The binder covers a surface where a glutamate-rich helix lies beside exposed leucine, methionine and tryptophan side chains. This surface belongs to a lipid/polyisoprenoid-binding YceI-like domain-containing protein from Polynucleobacter, and the binder is a 125-residue nanobody.

Target sequence: MRNNVSFFRKGLVAILAMTLSASLYAVEYSSIDVAKSKITFTTKLMGSKLAGGFGKFSGKVSFNPDEPEKAKASLMIDIASFNAGGEELQEEAKGKDWFSTKLYPNAIFTSDAVKVTGPNSLEIHGSLAIKGKSLPVVIAAKYQTQGKQIIFDASFQLLRLDYGLGAGNWADTSAISNEVPVKVNLVLNQK

Starting nanobody: QVQLVESGGGLVQTGGSLRLSCAASGRTSGLKGMGWFRQAPGKEREFVSSINWSGGSTFYANSVKGRFTISRDNAKNTVYLQMNSLKAEDTAVYYCAATLIKLRSGPNEEYYAYWGQGTQVTVSS

Co-folded model of the target and the binder:
């Protein structure tokens, strides 16, 4: 009478099954070229024009020009990459009256619907989370293909006070506008 | 939201002294610094001196360093500019300004949210 020791074979199968996971991409343009992409804004500070941007961001995008309404996008913006004016303004922006970056290091955009508004023109509906508050946004976008890349030019108006950006004396809109035009130039590579 | 009122300007001889005052009123709890700018006839407004509210760090234009001293009276929400060894080149309208931004270098005029009406300083020989 001989005992059969089959438990060793079951252990080997379980290990091999866990190593075969694969990522699936269902997109024609999905890879963000961050070096060629920009997130910028303009405002008035004490009546003077101020321009700035965010230098670090990442995301996942799925875009097929033949089915533009099926596009999906999510972006994560590193708020500490904020650049506008000088060091004093950038330090103020990181503080509790503004972004409070120690508590809220990222802004997050997530799309939920895309409408075609004309030739190569879109209206992107989604949510934007800043400083722990998530609000709906509508983003106007146009795109063009250039070889293996596609370029999006998108814009919307950020209402900063709705996110609690600028507390105390900063809530005075004569010091800095409530309305902040945001522009996003996003370059995607073909998958 | 913040009003700034300067006083202490006037006529003084070369080598003389004046003390300017600027009182802040209204919603002053958000102020992070105050300073002085000046404008001579036909010239651009220029930075003179500033002081941070917390910590009391000070900044001076090179042209006034060693002659002018900025100080603050916390109880009165007031900033002072002691001007000694006055020169003809110091003749200008002196403006008080206040900022909501902590200063690190001083002269960025666009950081000042509130401005006074100005006080005339005239230095005669």

All structures and binding outcomes here are computed, and none has been checked by experiment. Residues are numbered sequentially along each chain, without an antibody scheme. Each variant is made from, and compared with, the best nanobody so far, called the template.

## Variant 1

Problem: What does L100I + S105R in CDR3 do?

Solution: The predicted effect is strongly negative. In the template, L100 rests against target N169 and W170, while S105 hydrogen-bonds to target E88. The variant has no reliable pose, and neither change can be singled out.

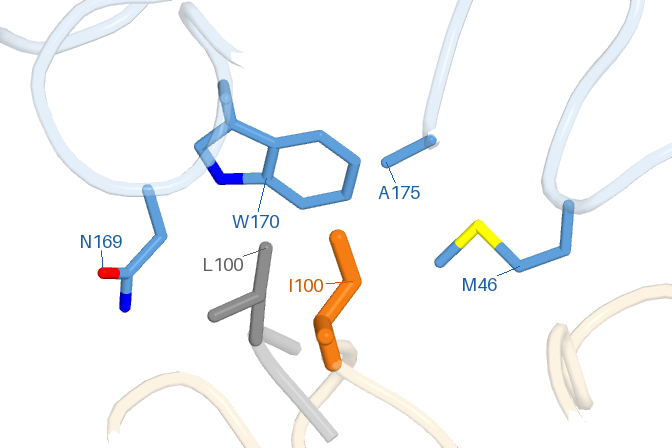
L100I near target M46, N169 and W170, with the old side chain gray, the new one orange and target residues blue. Only one of the repeated predictions is pictured each time, with dashes for its possible hydrogen bonds; the discussion ignores those that don't recur across predictions.

## Variant 2

Problem: How does L100F + I101R fare in CDR3?

Solution: It is predicted to bind far worse. I101 normally nestles against target E88, L89 and W170. A larger ring and a charge may fit this partly greasy patch poorly, though the model is too uncertain to tell.

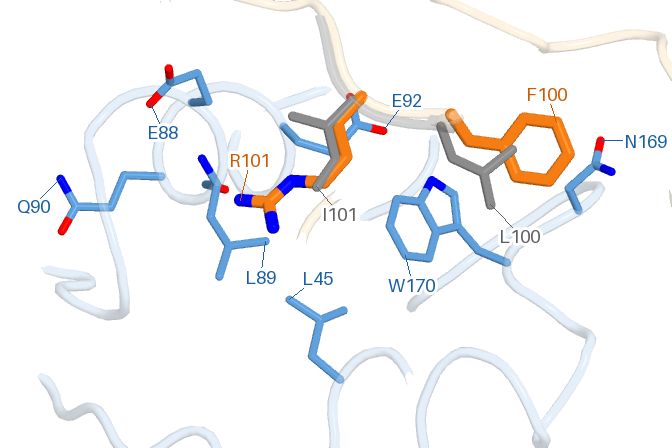
L100F + I101R laid onto the template's pose, near target E88, L89 and W170.

## Variant 3

Problem: What happens with L100P alone?

Solution: Binding is predicted to weaken. Proline keeps contact with target W170 but trades N169 for M46, and binder R27 stops packing against target G168 and N169. Those losses may explain the cost in this template.

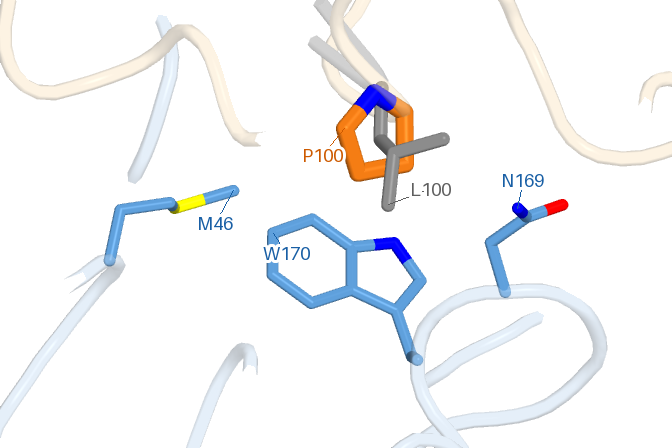
L100P beside target M46, N169 and W170.

## Variant 4

Problem: What comes of G30P + Y111N, spanning CDR1 and CDR3?

Solution: The pair is computed to be very unfavorable, with no dependable pose. Proline could disturb the backbone hydrogen bond from G30 to target N169, while asparagine removes the ring lying against target E88 and L89.

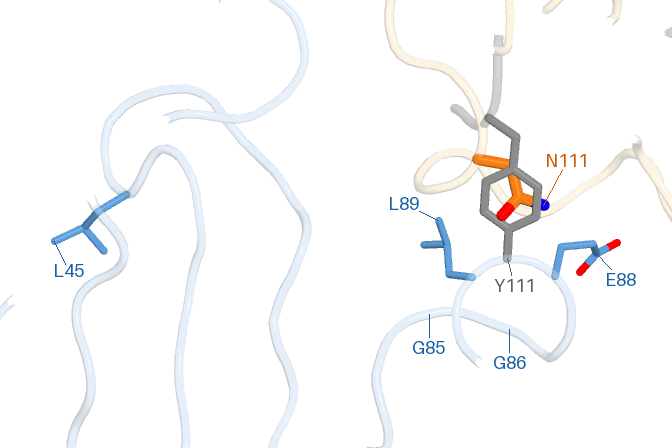
Y111N near target G86, E88 and L89.

## Variant 5

Problem: Does exchanging neighboring isomers, L100I + I101L, matter?

Solution: Yes, the predicted effect is negative. Both side chains stay hydrophobic, so the position of their branches near target W170 may count, but no trustworthy pose shows how.

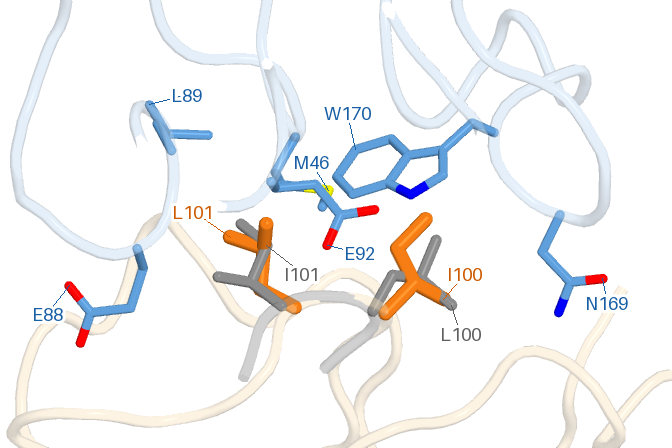
L100I + I101L among target L89, N169 and W170.

## Variant 6

Problem: How does an acidic change, L100E, affect binding?

Solution: The variant is predicted to bind much more weakly, and its placement is uncertain. A carboxylate probably pays heavily to shed water where leucine lay against target N169 and W170.

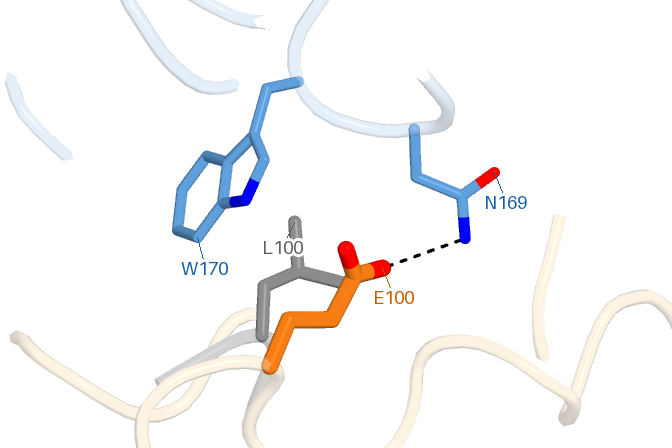
L100E beside target N169 and W170.

## Variant 7

Problem: What does E110Y + A113L do later in CDR3?

Solution: The pair is computed to be favorable and becomes the template. E110 only grazed target L45 and M46, whereas tyrosine settles against target S48. Leucine extends alanine's contact with target M46 to W170 and A175, and binder I101 gains target E92. Fuller nonpolar coverage plausibly helps, though the two contributions cannot be separated.

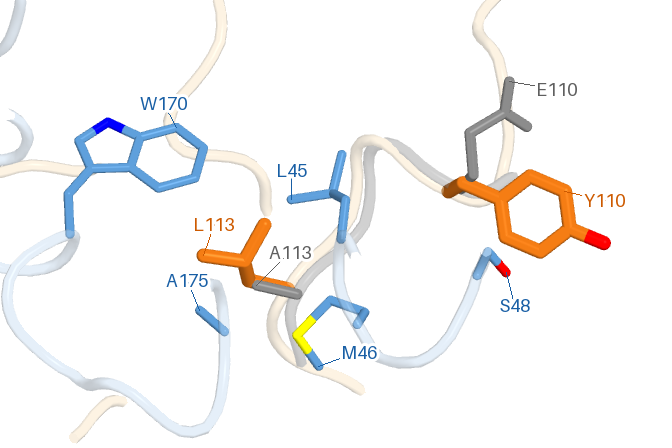
E110Y + A113L with target M46, S48, W170 and A175.

## Variant 8

Problem: What follows from shrinking a CDR3 side chain with Y111S?

Solution: It is predicted to bind better and is carried forward. Tyrosine's packing against target E88 and L89 and its bond to the G86 backbone give way to a hydrogen bond with E88. The pose shifts: binder R45 and N108 bond to the backbone of target G47 and G85, respectively, while binder K32 loses its salt bridge to target E92. The gain may come from this overall repositioning.

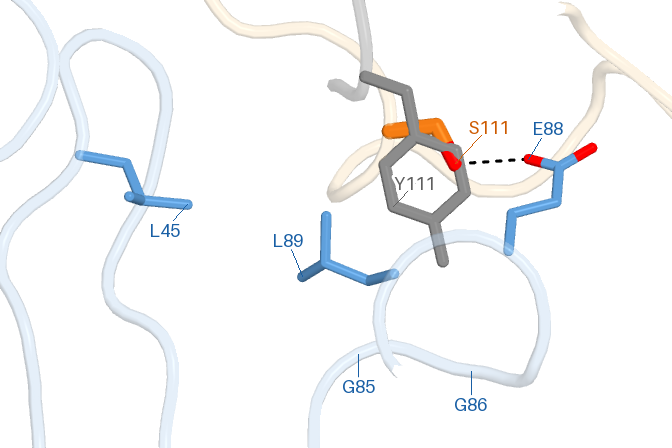
Y111S near target G85, G86, E88 and L89.

## Variant 9

Problem: How does L100P + S111L compare?

Solution: The predicted effect is strongly negative. Proline retains target N169 and W170, while leucine replaces serine's hydrogen bond with packing against target E88 and L89. The bonds from binder R45 and N108 disappear, and the new packing apparently fails to compensate.

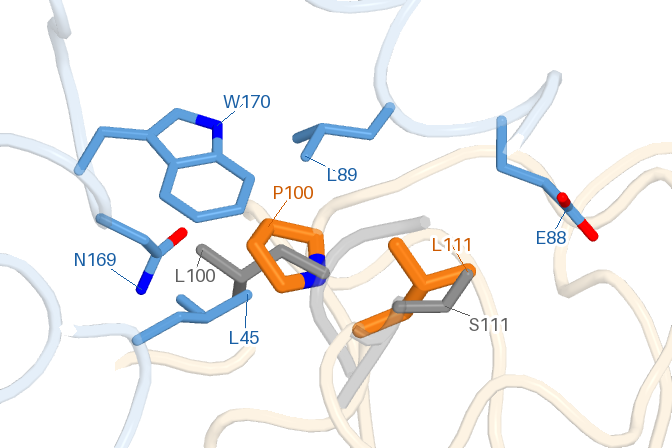
L100P + S111L with target E88, L89, N169 and W170.

## Variant 10

Problem: What is the effect of L100P + S111Y?

Solution: This variant is predicted to bind more tightly and becomes the template. Proline keeps target N169 and W170, and tyrosine trades serine's hydrogen bond for packing across target L45, E88 and L89. The pose shifts, restoring binder K32's salt bridge.

Only position 111 differs from variant 9, so tyrosine outperforms leucine here, perhaps through its longer reach. Only L100P differs from variant 7, so a change that was unfavorable in the starting design helps alongside Y110 and L113.

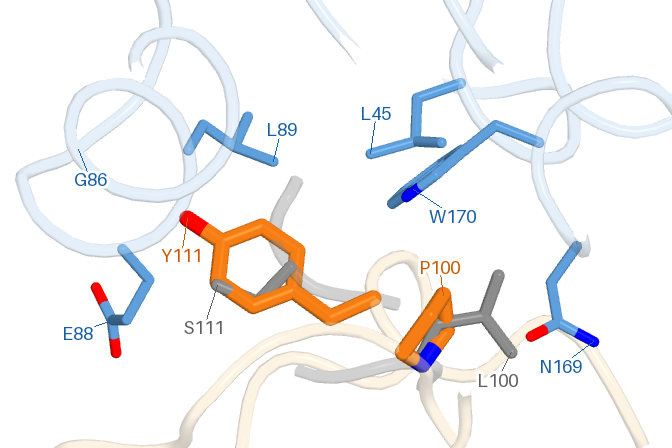
L100P + S111Y with target L45, E88, L89 and W170.

## Variant 11

Problem: What do two CDR3 asparagines, S105N + Y114N, bring?

Solution: They are computed to be unfavorable. Position 105 goes from brushing target E88 to a backbone hydrogen bond with it, but position 114 loses both its packing and its hydrogen bond with target N169. That loss likely outweighs the gain.

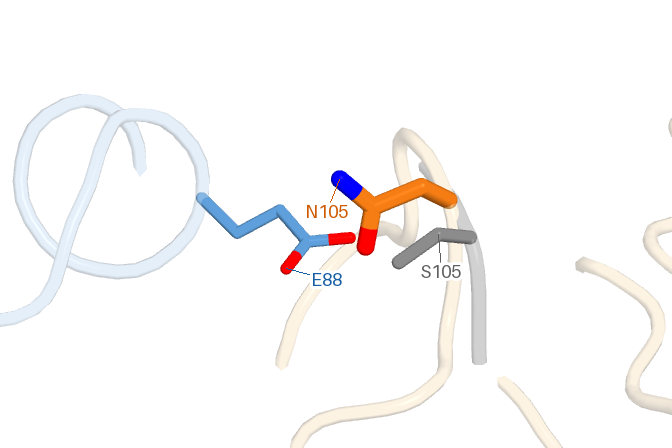
S105N beside target E88.

## Variant 12

Problem: How does the interface respond to I101S + R104K in CDR3?

Solution: Predicted binding is far weaker. Serine hydrogen-bonds to target E92 but gives up isoleucine's packing against E88 and W170. Lysine only skims target E88, losing arginine's salt bridge to target E87. The pose also moves, and either change could be responsible.

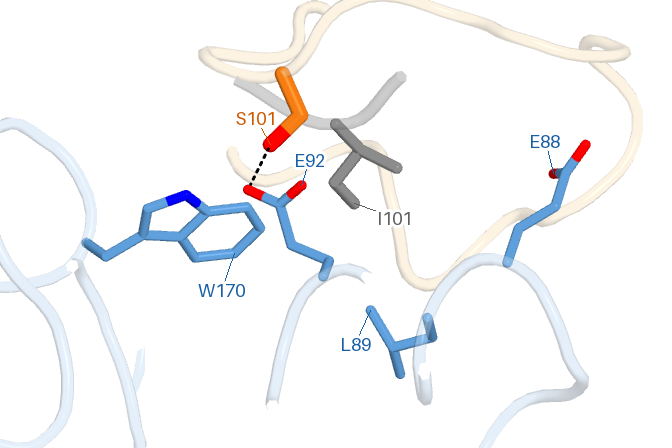
I101S among target E88, L89, E92 and W170.

## Variant 13

Problem: What results from K32G + Y112R, in CDR1 and CDR3?

Solution: The pair is predicted to bind far worse, with no convincing pose. Glycine cannot form K32's salt bridge to target E92, but variant 8 managed without that bridge. Y112 hardly reaches target M46, so the contacts alone do not explain the drop.

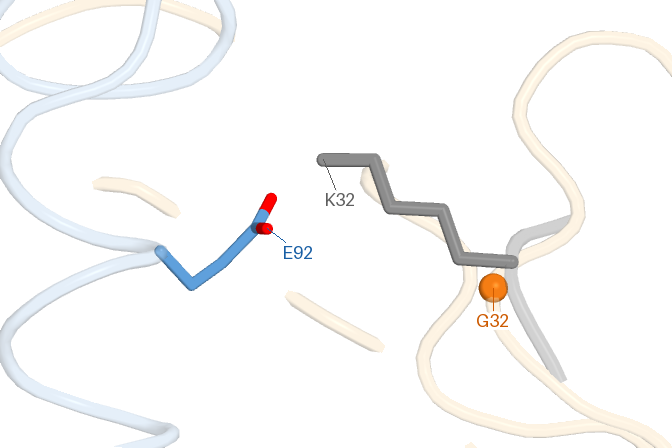
K32G laid onto the template's pose, beside target E92.

## Variant 14

Problem: Where does I101L + S105G lead?

Solution: The predicted effect is positive, and both changes are kept. Leucine retains isoleucine's contacts with target E88 and W170 and adds L89 and E92. Glycine, like serine, has little contact with target E88. Leucine's fit is a plausible cause, though glycine's flexibility may contribute.

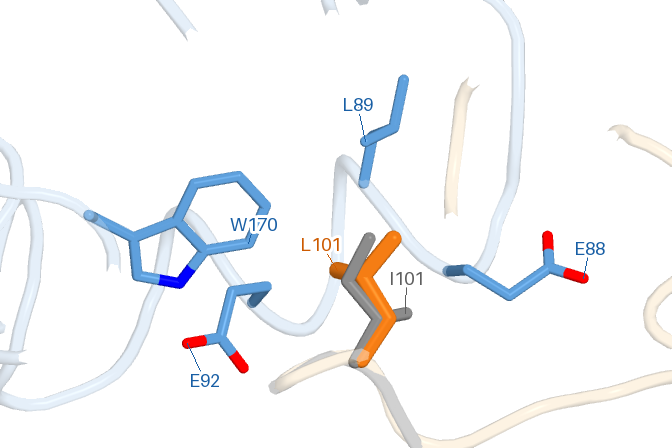
I101L among target E88, L89, E92 and W170.

## Variant 15

Problem: What do smaller CDR3 side chains, Y110S + L113A, do?

Solution: They are computed to be highly unfavorable. Serine only brushes target S48, where tyrosine packed. Alanine keeps target M46 but loses N169, W170 and A175. As in variant 7, bulk at one or both positions seems valuable.

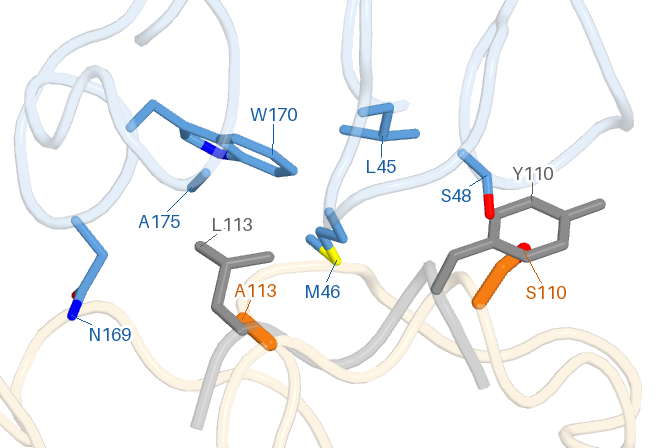
Y110S + L113A with target M46, S48, W170 and A175.

## Variant 16

Problem: How does L113Y + Y114L fare at the end of CDR3?

Solution: It is predicted to bind much more weakly and cannot be placed reliably. Tyrosine may crowd leucine's niche among target M46, W170 and A175, while a leucine side chain at 114 cannot hydrogen-bond to target N169.

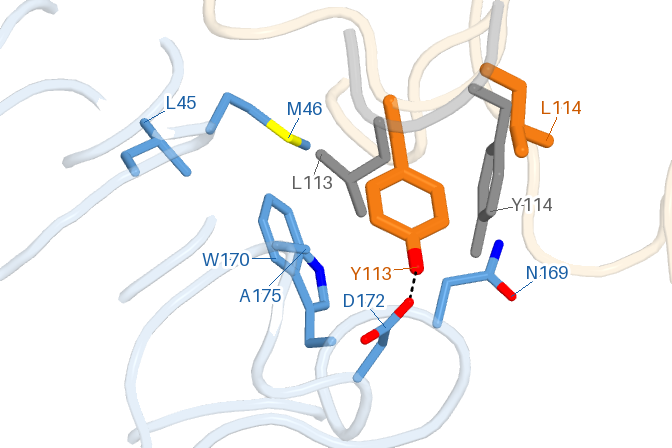
L113Y + Y114L near target M46, N169, W170 and A175.

## The resulting design

The best design is variant 14, which carries L100P + I101L + S105G + E110Y + A113L and is predicted to bind far better than the start.

Final sequence: QVQLVESGGGLVQTGGSLRLSCAASGRTSGLKGMGWFRQAPGKEREFVSSINWSGGSTFYANSVKGRFTISRDNAKNTVYLQMNSLKAEDTAVYYCAATPLKLRGGPNEYYYLYWGQGTQVTVSS

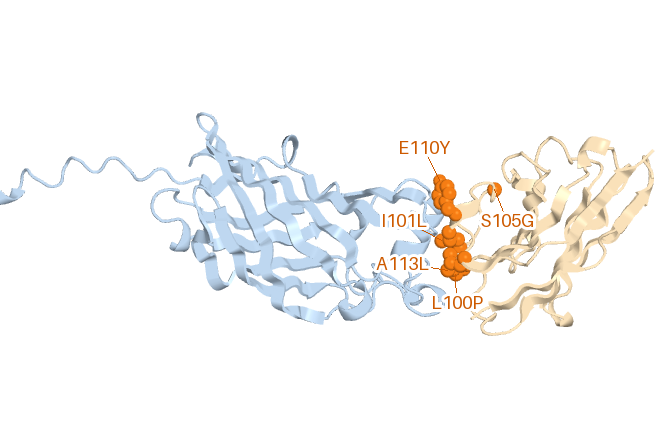
The final complex, with the target pale blue, the binder pale orange and side chains that differ from the start as orange spheres.

## What this target wants

The predictions favor nonpolar CDR3 side chains around target W170: proline at 100, leucine at 101 reaching target L89, and leucine at 113 reaching target M46 and A175. Proline's benefit depends on the surrounding sequence. Tyrosines at 110 and 111 extend the coverage to target S48, L45 and L89, although serine at 111 works in a shifted pose.

Around this core, the favored design pairs binder K32 and R104 with target E92 and E87, respectively, and hydrogen-bonds Y114 to target N169.

The predictions disfavor glutamate at 100. They also argue against isoleucine or phenylalanine at 100, serine or arginine at 101, asparagine or leucine at 111, shrinking 110 and 113 together, and replacing K32, R104 or Y114, though all of that evidence comes from paired changes.